# Questions at an Interface: A Nanobody Against an HPr Family Phosphocarrier Protein

The target is an HPr family phosphocarrier protein from Lachnospiraceae, and the shown sequence may be one domain of it. The binder is a nanobody of 118 residues. Both chains are numbered sequentially, so the numbers do not follow an antibody scheme.

Target sequence: MHSYKVHFNNAEQVFDFVTKIRKFDFDMDLKAGCRIVDAKSIVSAAAISDASELTLQIHADDCSEVLDCISPYLAA

Starting design: QVQLVESGGGLVQAGGSLRLSCAASGSSISGYEMGWYRQAPGKERELVAAIDTSGTSTYYADSVKGRFTISRDNAKNTVYLQMNSLKPEDTAVYYCAASGRYTSAVYWGQGTQVTVSS

Predicted complex (target, then binder):
């Protein structure tokens, strides 16, 4: 499992992010504090997207293609 | 493949109510998350409300919380948006969207105009 910080300015960015990651077969989750939700669910992702720290958890060995796909949303 | 057709839009006075419907055909919506989006002229499209596949979890934009209610009737293959206490700021074209967990494709309706006059 690999973890990366992400950030969204608005719900349209969340929608774009979710639809982009759905093409990958492996599971991904979004974590905000104690809350962990399915990153491929628009409802769940939108509900936690305003958290001050938001982490994408990728359940795959090779994340390179995912990171290229979501690069606009990766935070420092 | 899912085809979506919105209806129920129109002109309404501020404080009034409208109920939008999104009728789906081609496939059942039972496997899809459903959402309502809106776009006013000169503005970015925004997500207004969304509902999960079972109807148990919902999302609402802060600007519509307490006024709008999304619901789904999988047996009728239809999603609804009940809009109460309408404001001129709610004026937009409203779009229904269907999104499935196993595809990056999103299916959109053609939109229905909602105009709220003072």
């Amino acid at each position: 499992m690999h973890s990366y910080k992400v950030h969204f300015n608005n719900a349209e960015q969340v929608f774009d992010f979710v639809t982009k990651i759905r093409k990958f077969d492996f599971d991904m989750d979004l974590k905000a504090g104690c809350r962990i939700v399915d990153a491929k669910s628009i409802v769940s992702a939108a509900a936690i997207s305003d958290a001050s720290e938001l982490t994408l958890q990728i359940h795959a060995d090779d994340c390179s293609e995912v990171l290229d796909c979501i690069s606009p949303y990766l935070a420092a | 493949q899912v085809q979506l057709v919105e209806s129920g839009g129109g002109l309404v006075q501020a404080g009034g109510s409208l109920r939008l419907s999104c009728a789906a055909s081609g496939s059942s919506i039972s496997g899809y998350e459903m959402g309502w989006y809106r776009q006013a002229p000169g503005k970015e499209r925004e997500l207004v409300a969304a509902i999960d596949t079972s109807g148990t979890s919902t999302y609402y934009a802060d600007s519509v919380k307490g006024r709008f209610t999304i619901s789904r009737d999988n047996a009728k293959n239809t999603v609804y948006l009940q809009m109460n206490s309408l404001k001129p700021e709610d004026t937009a074209v409203y779009y229904c969207a269907a999104s499935g967990r196993y595809t990056s494709a999103v299916y959109w309706g053609q939109g229905t105009q909602v105009t709220v006059s003072s």

The structures and binding effects described here are all computed predictions; none has been measured.

How does the starting design sit? In the model, binder E33 in CDR1 forms a salt bridge with target R22, hydrogen-bonds to S41 and to the backbone of I42 and V43, and rests against S41 and I42. In CDR2, binder Y59 lies on target A46. In CDR3, S99 hydrogen-bonds to target R22, G100 reaches the same arginine through its backbone, and R101 pairs with the acidic D27 and D38, though it also sits near the like-charged K40. Binder V106 covers target F15 and T19. From the framework, Y37 and W108 also meet F15, while R45 pairs with target E12 and E44 sits near that same acid, like charge facing like.

Each step changes one or two binder residues in the working design, the best version so far.

## 1. E33I

Problem: Binder E33 holds target R22 by charge, and hydrogen-bonds to S41 and to the backbone of I42 and V43. What happens if a greasy isoleucine takes its place?

Solution: E33I is predicted to diminish binding by a large margin, so the working design stays as it is. The model finds no placement of the variant that can be trusted, so there are no new contacts to read. The likely reason is that isoleucine has neither the charge to pair with R22 nor a polar group to replace the hydrogen bonds.

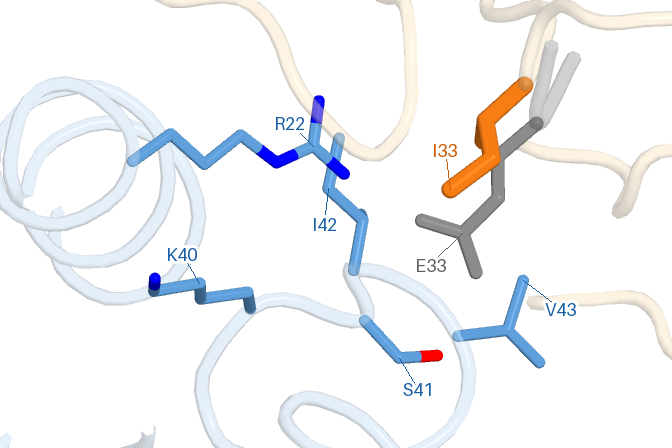
Close-up of E33I, with the old side chain in gray, the new one in orange, and target residues R22, K40, S41, I42 and V43 in blue. Here and below, any dashes link polar atoms that lie close in one sampled model; the text follows the consensus of the predictions, so the two can differ.

## 2. T58S + Y59K

Problem: Two CDR2 neighbors change together. Binder T58 only grazes target V43, while Y59 rests its ring on A46. Can a serine and a lysine do the same work?

Solution: Computed binding goes down sharply, and the pair is not kept. Again the variant has no dependable pose. A charged lysine may be a poor partner for nonpolar A46, but the two changes came together, so the loss cannot be pinned on either.

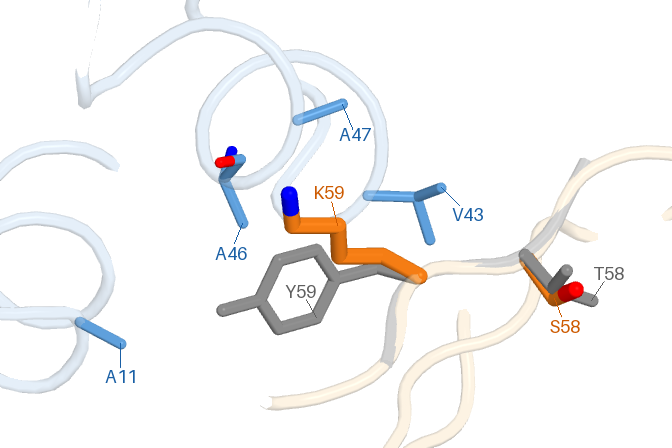
Close-up of T58S and Y59K, the variant laid onto the earlier design's pose, with target residues A11, V43, A46 and A47.

## 3. E33Y + G100W

Problem: Binder E33 is tested again, now as tyrosine, which is polar at its tip but uncharged. At the same time G100, whose backbone hydrogen-bonds to target R22, becomes a bulky tryptophan. Can aromatic rings stand in for charge?

Solution: By the score, this variant is far inferior to the working design, which carries on unchanged. No reliable pose emerges. Losing the negative charge opposite R22 is a plausible cause, in keeping with step 1, though the added bulk at position 100 may contribute and is not tested separately.

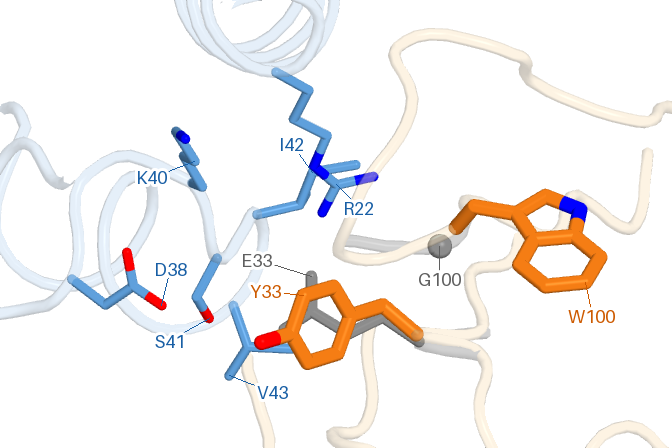
Close-up of E33Y and G100W, the variant laid onto the earlier design's pose, with target residues R22, D38, K40, S41, I42 and V43.

## 4. G100D

Problem: Binder G100 meets target R22 only through its backbone. Does an acidic side chain at this spot, close to an arginine, add anything?

Solution: Predicted affinity hardly moves, and the working design is retained. D100 keeps the backbone hydrogen bond to R22, but the model shows no salt bridge. The contact probably survives because it never depended on a side chain.

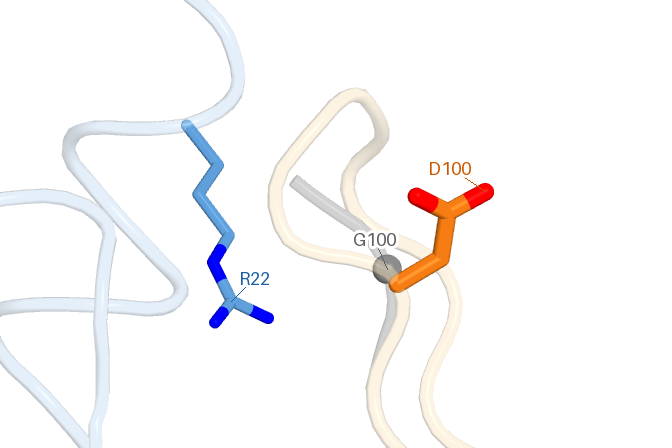
Close-up of G100D, with target residue R22.

## 5. S99I + G100N

Problem: Binder S99 hydrogen-bonds to target R22 through its side chain, and G100 does so through its backbone. What if the first becomes isoleucine and the second asparagine?

Solution: The double change is predicted to bind more weakly, a plain loss though not among the largest, and it is dropped. The new residues have no confidently modeled contacts. Isoleucine cannot replace the serine's side-chain hydrogen bond, which may matter here, but G100N changed too and the blame cannot be divided.

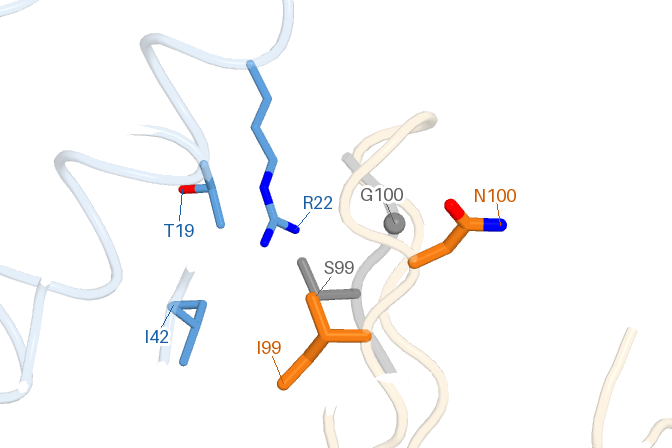
Close-up of S99I and G100N, with target residues T19, R22 and I42.

## 6. Y102D + V106N

Problem: Binder Y102 has no lasting contact with the target, whereas V106 lies against F15 and T19. Would more polar residues at both places help?

Solution: The prediction is a near tie, so neither change is carried forward. N106 still covers target F15 and T19 and adds a hydrogen bond to T19, while the backbone of S99 gains one to R22. D102, like the tyrosine before it, makes no lasting contact. The contacts do not explain why these extra bonds bring no predicted benefit.

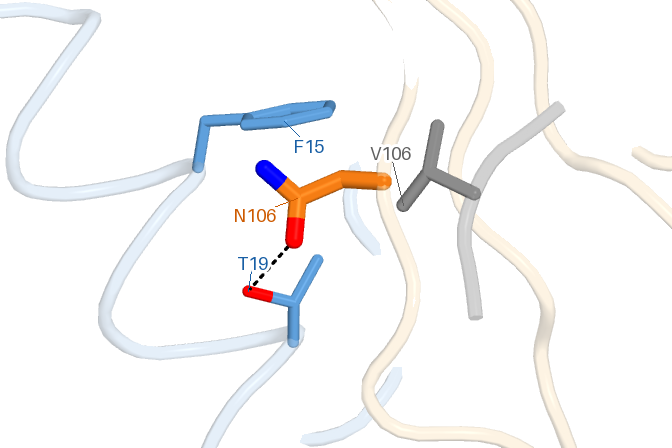
Close-up of V106N, with target residues F15 and T19.

## 7. Y59V + Y102G

Problem: Binder Y59 rests on target A46, and Y102 still touches nothing for long. What follows if the first shrinks to valine and the second to glycine?

Solution: The pair is predicted to boost binding, and the working design now carries V59 and G102. The whole pose shifts. V59 reaches target F15, V43 and A46, binder L47 now meets F15 and I42, and G102 skims D25 and D27. In exchange, Y37 leaves F15, the backbone bond from G100 to R22 disappears, and binder E46 comes near the like-charged E12. A compact nonpolar side chain plausibly suits this nonpolar patch, but neither change is isolated.

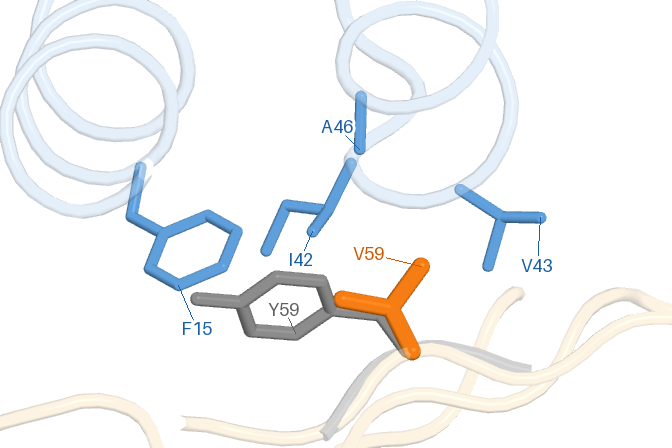
Close-up of Y59V, the old binder laid onto the new pose, with target residues F15, I42, V43 and A46.

## 8. E33A + T103N

Problem: In the shifted pose, binder E33 keeps its salt bridge with target R22 and its hydrogen bonds to S41 and to the backbone of I42 and V43. T103 has no lasting contact. Can E33 be cut back to alanine while T103 becomes asparagine?

Solution: Computed binding falls heavily, and the working design stands. The variant settles into no trustworthy pose. Alanine offers neither charge nor a polar side chain, and step 1, where E33 changed alone, makes its loss the more likely cause. T103N is not tested separately.

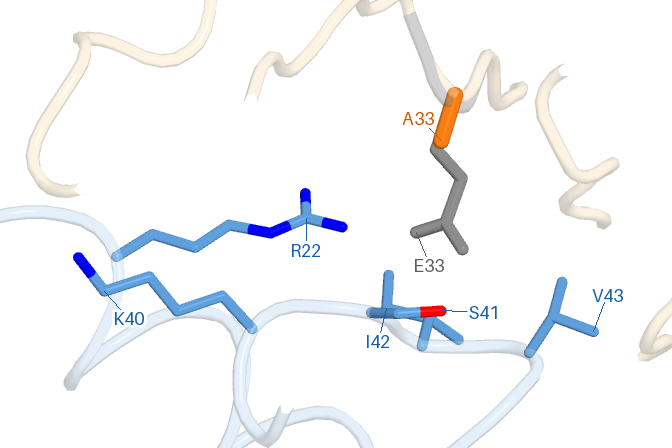
Close-up of E33A, the variant laid onto the earlier design's pose, with target residues R22, K40, S41, I42 and V43.

## 9. R101K

Problem: Since the pose shifted, binder R101 only brushes target D38. Does it matter which positive residue stands there?

Solution: Predicted affinity is essentially level, so R101 remains. K101 brushes D38 just as lightly, and the close approach of binder E46 to target E12 is gone. The positive charge is kept and the contact was slight to begin with, which probably accounts for the small effect.

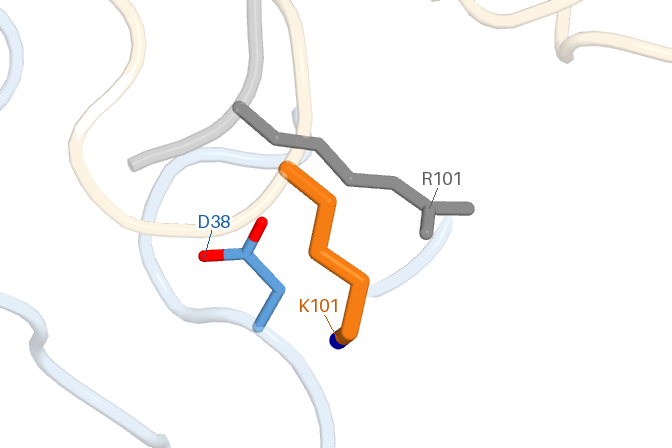
Close-up of R101K, with target residue D38.

## 10. S57R + G102Q

Problem: Binder S57 scarcely reaches target V43, and G102 lightly meets D25 and D27. Would longer side chains at both positions find more to hold?

Solution: By the score the variant is neither superior nor inferior in any meaningful way, and it is set aside. R57 does lie against V43, binder Y37 meets T19, and the backbone of S104 hydrogen-bonds to K40. Q102, however, has no lasting contact. The contacts alone do not say why these gains count for so little.

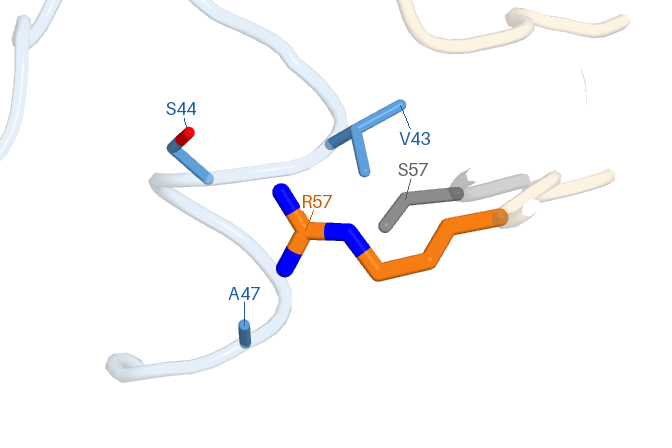
Close-up of S57R, with target residues V43, S44 and A47.

## 11. D52R

Problem: Binder D52 in CDR2 sits against target V43. Can this short acidic residue become a long basic one?

Solution: The change is predicted to bind much more weakly, and D52 stays. No believable pose remains. Arginine is larger and reverses the charge, and either feature could upset this part of the interface. The single contact with V43 does not show which.

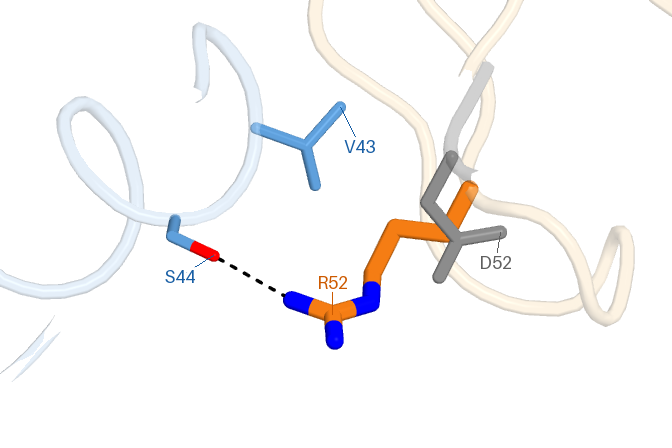
Close-up of D52R, with target residues V43 and S44.

## 12. T103H + V106D

Problem: In the working design, binder V106 lies against target R22, while T103 has no lasting contact. Does an acid facing that arginine, with a histidine nearby, improve matters?

Solution: Computed binding stays about where it was, and the pair is not adopted. D106 only grazes R22, with no salt bridge in the model, and H103 lightly meets K40. An opposite charge nearby seems to be of little use unless the two groups actually pair.

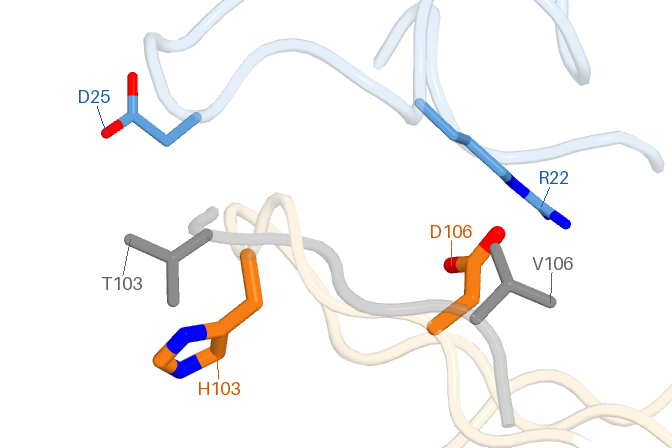
Close-up of T103H and V106D, with target residues R22 and D25.

## 13. A50V

Problem: Binder A50 rests on target I42. Would a slightly larger nonpolar side chain cover more?

Solution: Predicted affinity decreases, plainly though not drastically, and A50 is kept. V50 touches both I42 and V43, so the contact list grows while the prediction worsens. The contacts do not explain this; the added size may crowd a tight spot.

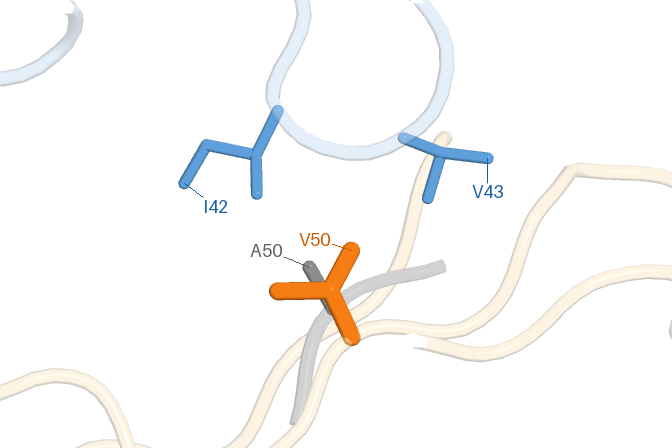
Close-up of A50V, with target residues I42 and V43.

## 14. G102D + S104K

Problem: Binder G102 skims target D25 and D27, and S104 lightly touches R22, K23, D25 and K40. What does an acid at 102 do, paired with a base at 104?

Solution: The combination is predicted to diminish binding, and the working design does not change. K104 now rests against D25, but D102 has no lasting contact. An acid introduced near the acidic D25 and D27 may be repelled, though the data do not separate the two changes.

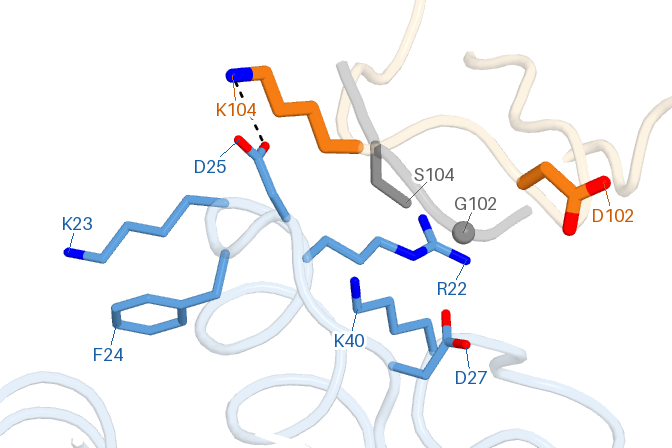
Close-up of G102D and S104K, with target residues R22, K23, F24, D25, D27 and K40.

## 15. R101L + G102S

Problem: Binder R101 brushes target D38, and G102 skims D25 and D27. Can leucine and serine replace them?

Solution: The score barely separates this variant from the working design, which continues. L101 lies against target S41, the backbone of S102 hydrogen-bonds to D38, and binder E46 no longer crowds E12. The new contacts may offset the lost positive charge, which was doing little in this pose.

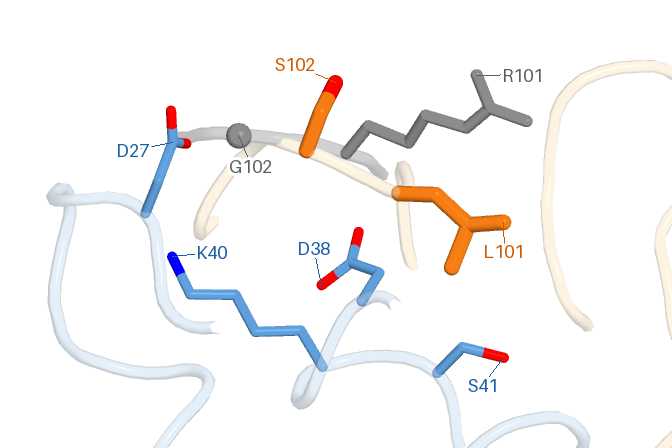
Close-up of R101L and G102S, with target residues D27, D38, K40 and S41.

## 16. G100T + S104K

Problem: Lysine returns at binder position 104, where S104 lightly touches target R22, K23, D25 and K40. This time its partner is G100T, at a position without lasting contact. Does the new company matter?

Solution: The pair is predicted to bind more tightly, and T100 and K104 join the working design. Neither makes much contact itself: T100 has none that lasts, and K104 just grazes D25. The visible gain is at binder R101, which now forms a salt bridge with D27. More positive charge near these acids is a reasonable explanation, but credit cannot be assigned to either change.

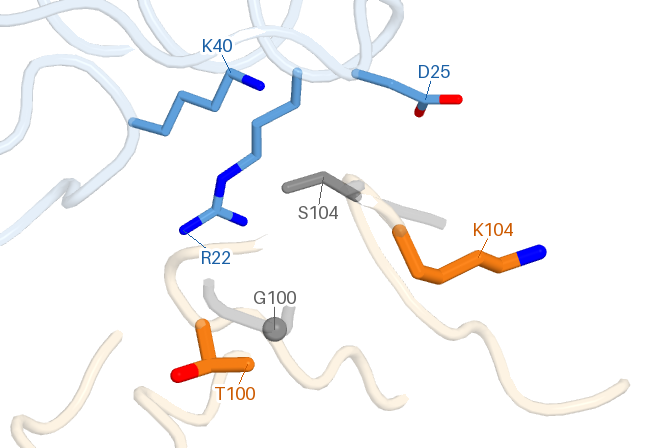
Close-up of G100T and S104K, with target residues R22, D25 and K40.

## 17. S99Y

Problem: Binder S99 now only brushes target R22 and K40. What can a large aromatic residue with a polar tip do from the same place?

Solution: S99Y is predicted to boost binding by a large margin, and it enters the working design. Y99 spreads over target R22, D38, K40 and S41 and hydrogen-bonds to D38. This change stands alone, so the predicted gain belongs to it. Tyrosine probably succeeds by combining a broad surface with a polar group.

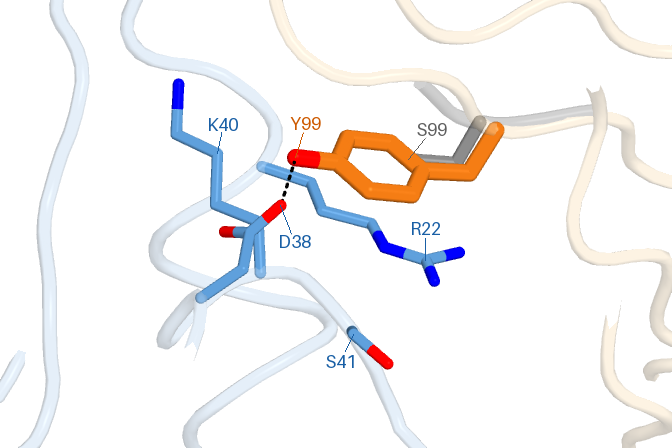
Close-up of S99Y, with target residues R22, D38, K40 and S41.

## The final design

The best design overall is the one reached at step 17. It differs from the start by Y59V, S99Y, G100T, Y102G and S104K, and its predicted binding is far stronger than that of the starting design.

Final design: QVQLVESGGGLVQAGGSLRLSCAASGSSISGYEMGWYRQAPGKERELVAAIDTSGTSTVYADSVKGRFTISRDNAKNTVYLQMNSLKPEDTAVYYCAAYTRGTKAVYWGQGTQVTVSS

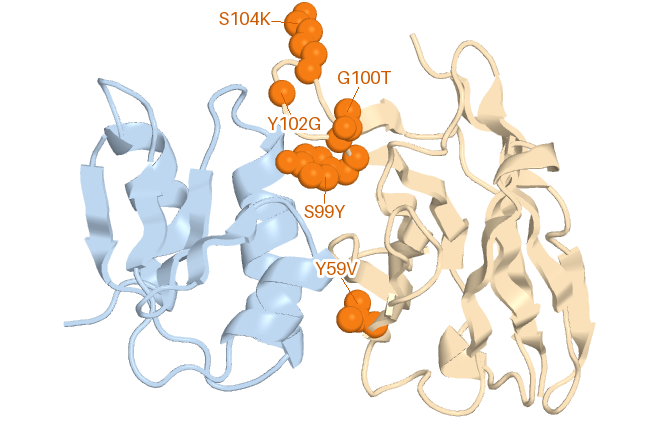
The whole final complex, with the target in pale blue, the binder in pale orange, and the side chains that differ from the start as orange spheres.

## What this target wants from a binder

The predictions favor an acid at binder position 33, facing target R22, S41 and the backbone of I42 and V43. Isoleucine alone lost heavily there, and tyrosine and alanine did so in company with other changes. D52 also looks worth keeping, since its reversal to arginine was costly, though only that one replacement was tried.

Around target F15, I42, V43 and A46, the predictions favor modest nonpolar side chains. Valine at 59 came with a gain and lysine with a large loss, each alongside another change. Bigger is not always better: A50 was preferred to valine despite valine's wider contact.

In CDR3, the clearest lesson is tyrosine at 99, which covers target R22, D38, K40 and S41. Isoleucine there, paired with G100N, fared worse. The target's acids, D25, D27, D29 and D38, invite positive charge. In the final model R101 forms salt bridges with the last three, although lysine and leucine scored about level at 101 when its contact was still slight, leucine alongside G102S. Lysine at 104 did well with G100T but poorly with G102D, so its value appears to depend on its neighbors, and an acid at 102 is a doubtful choice.

Position 106 tolerated asparagine and aspartate, each in a pair, with little predicted effect. What to avoid, then, is losing the acid at 33, reversing the charge at 52, and counting contacts as though each one guaranteed stronger binding.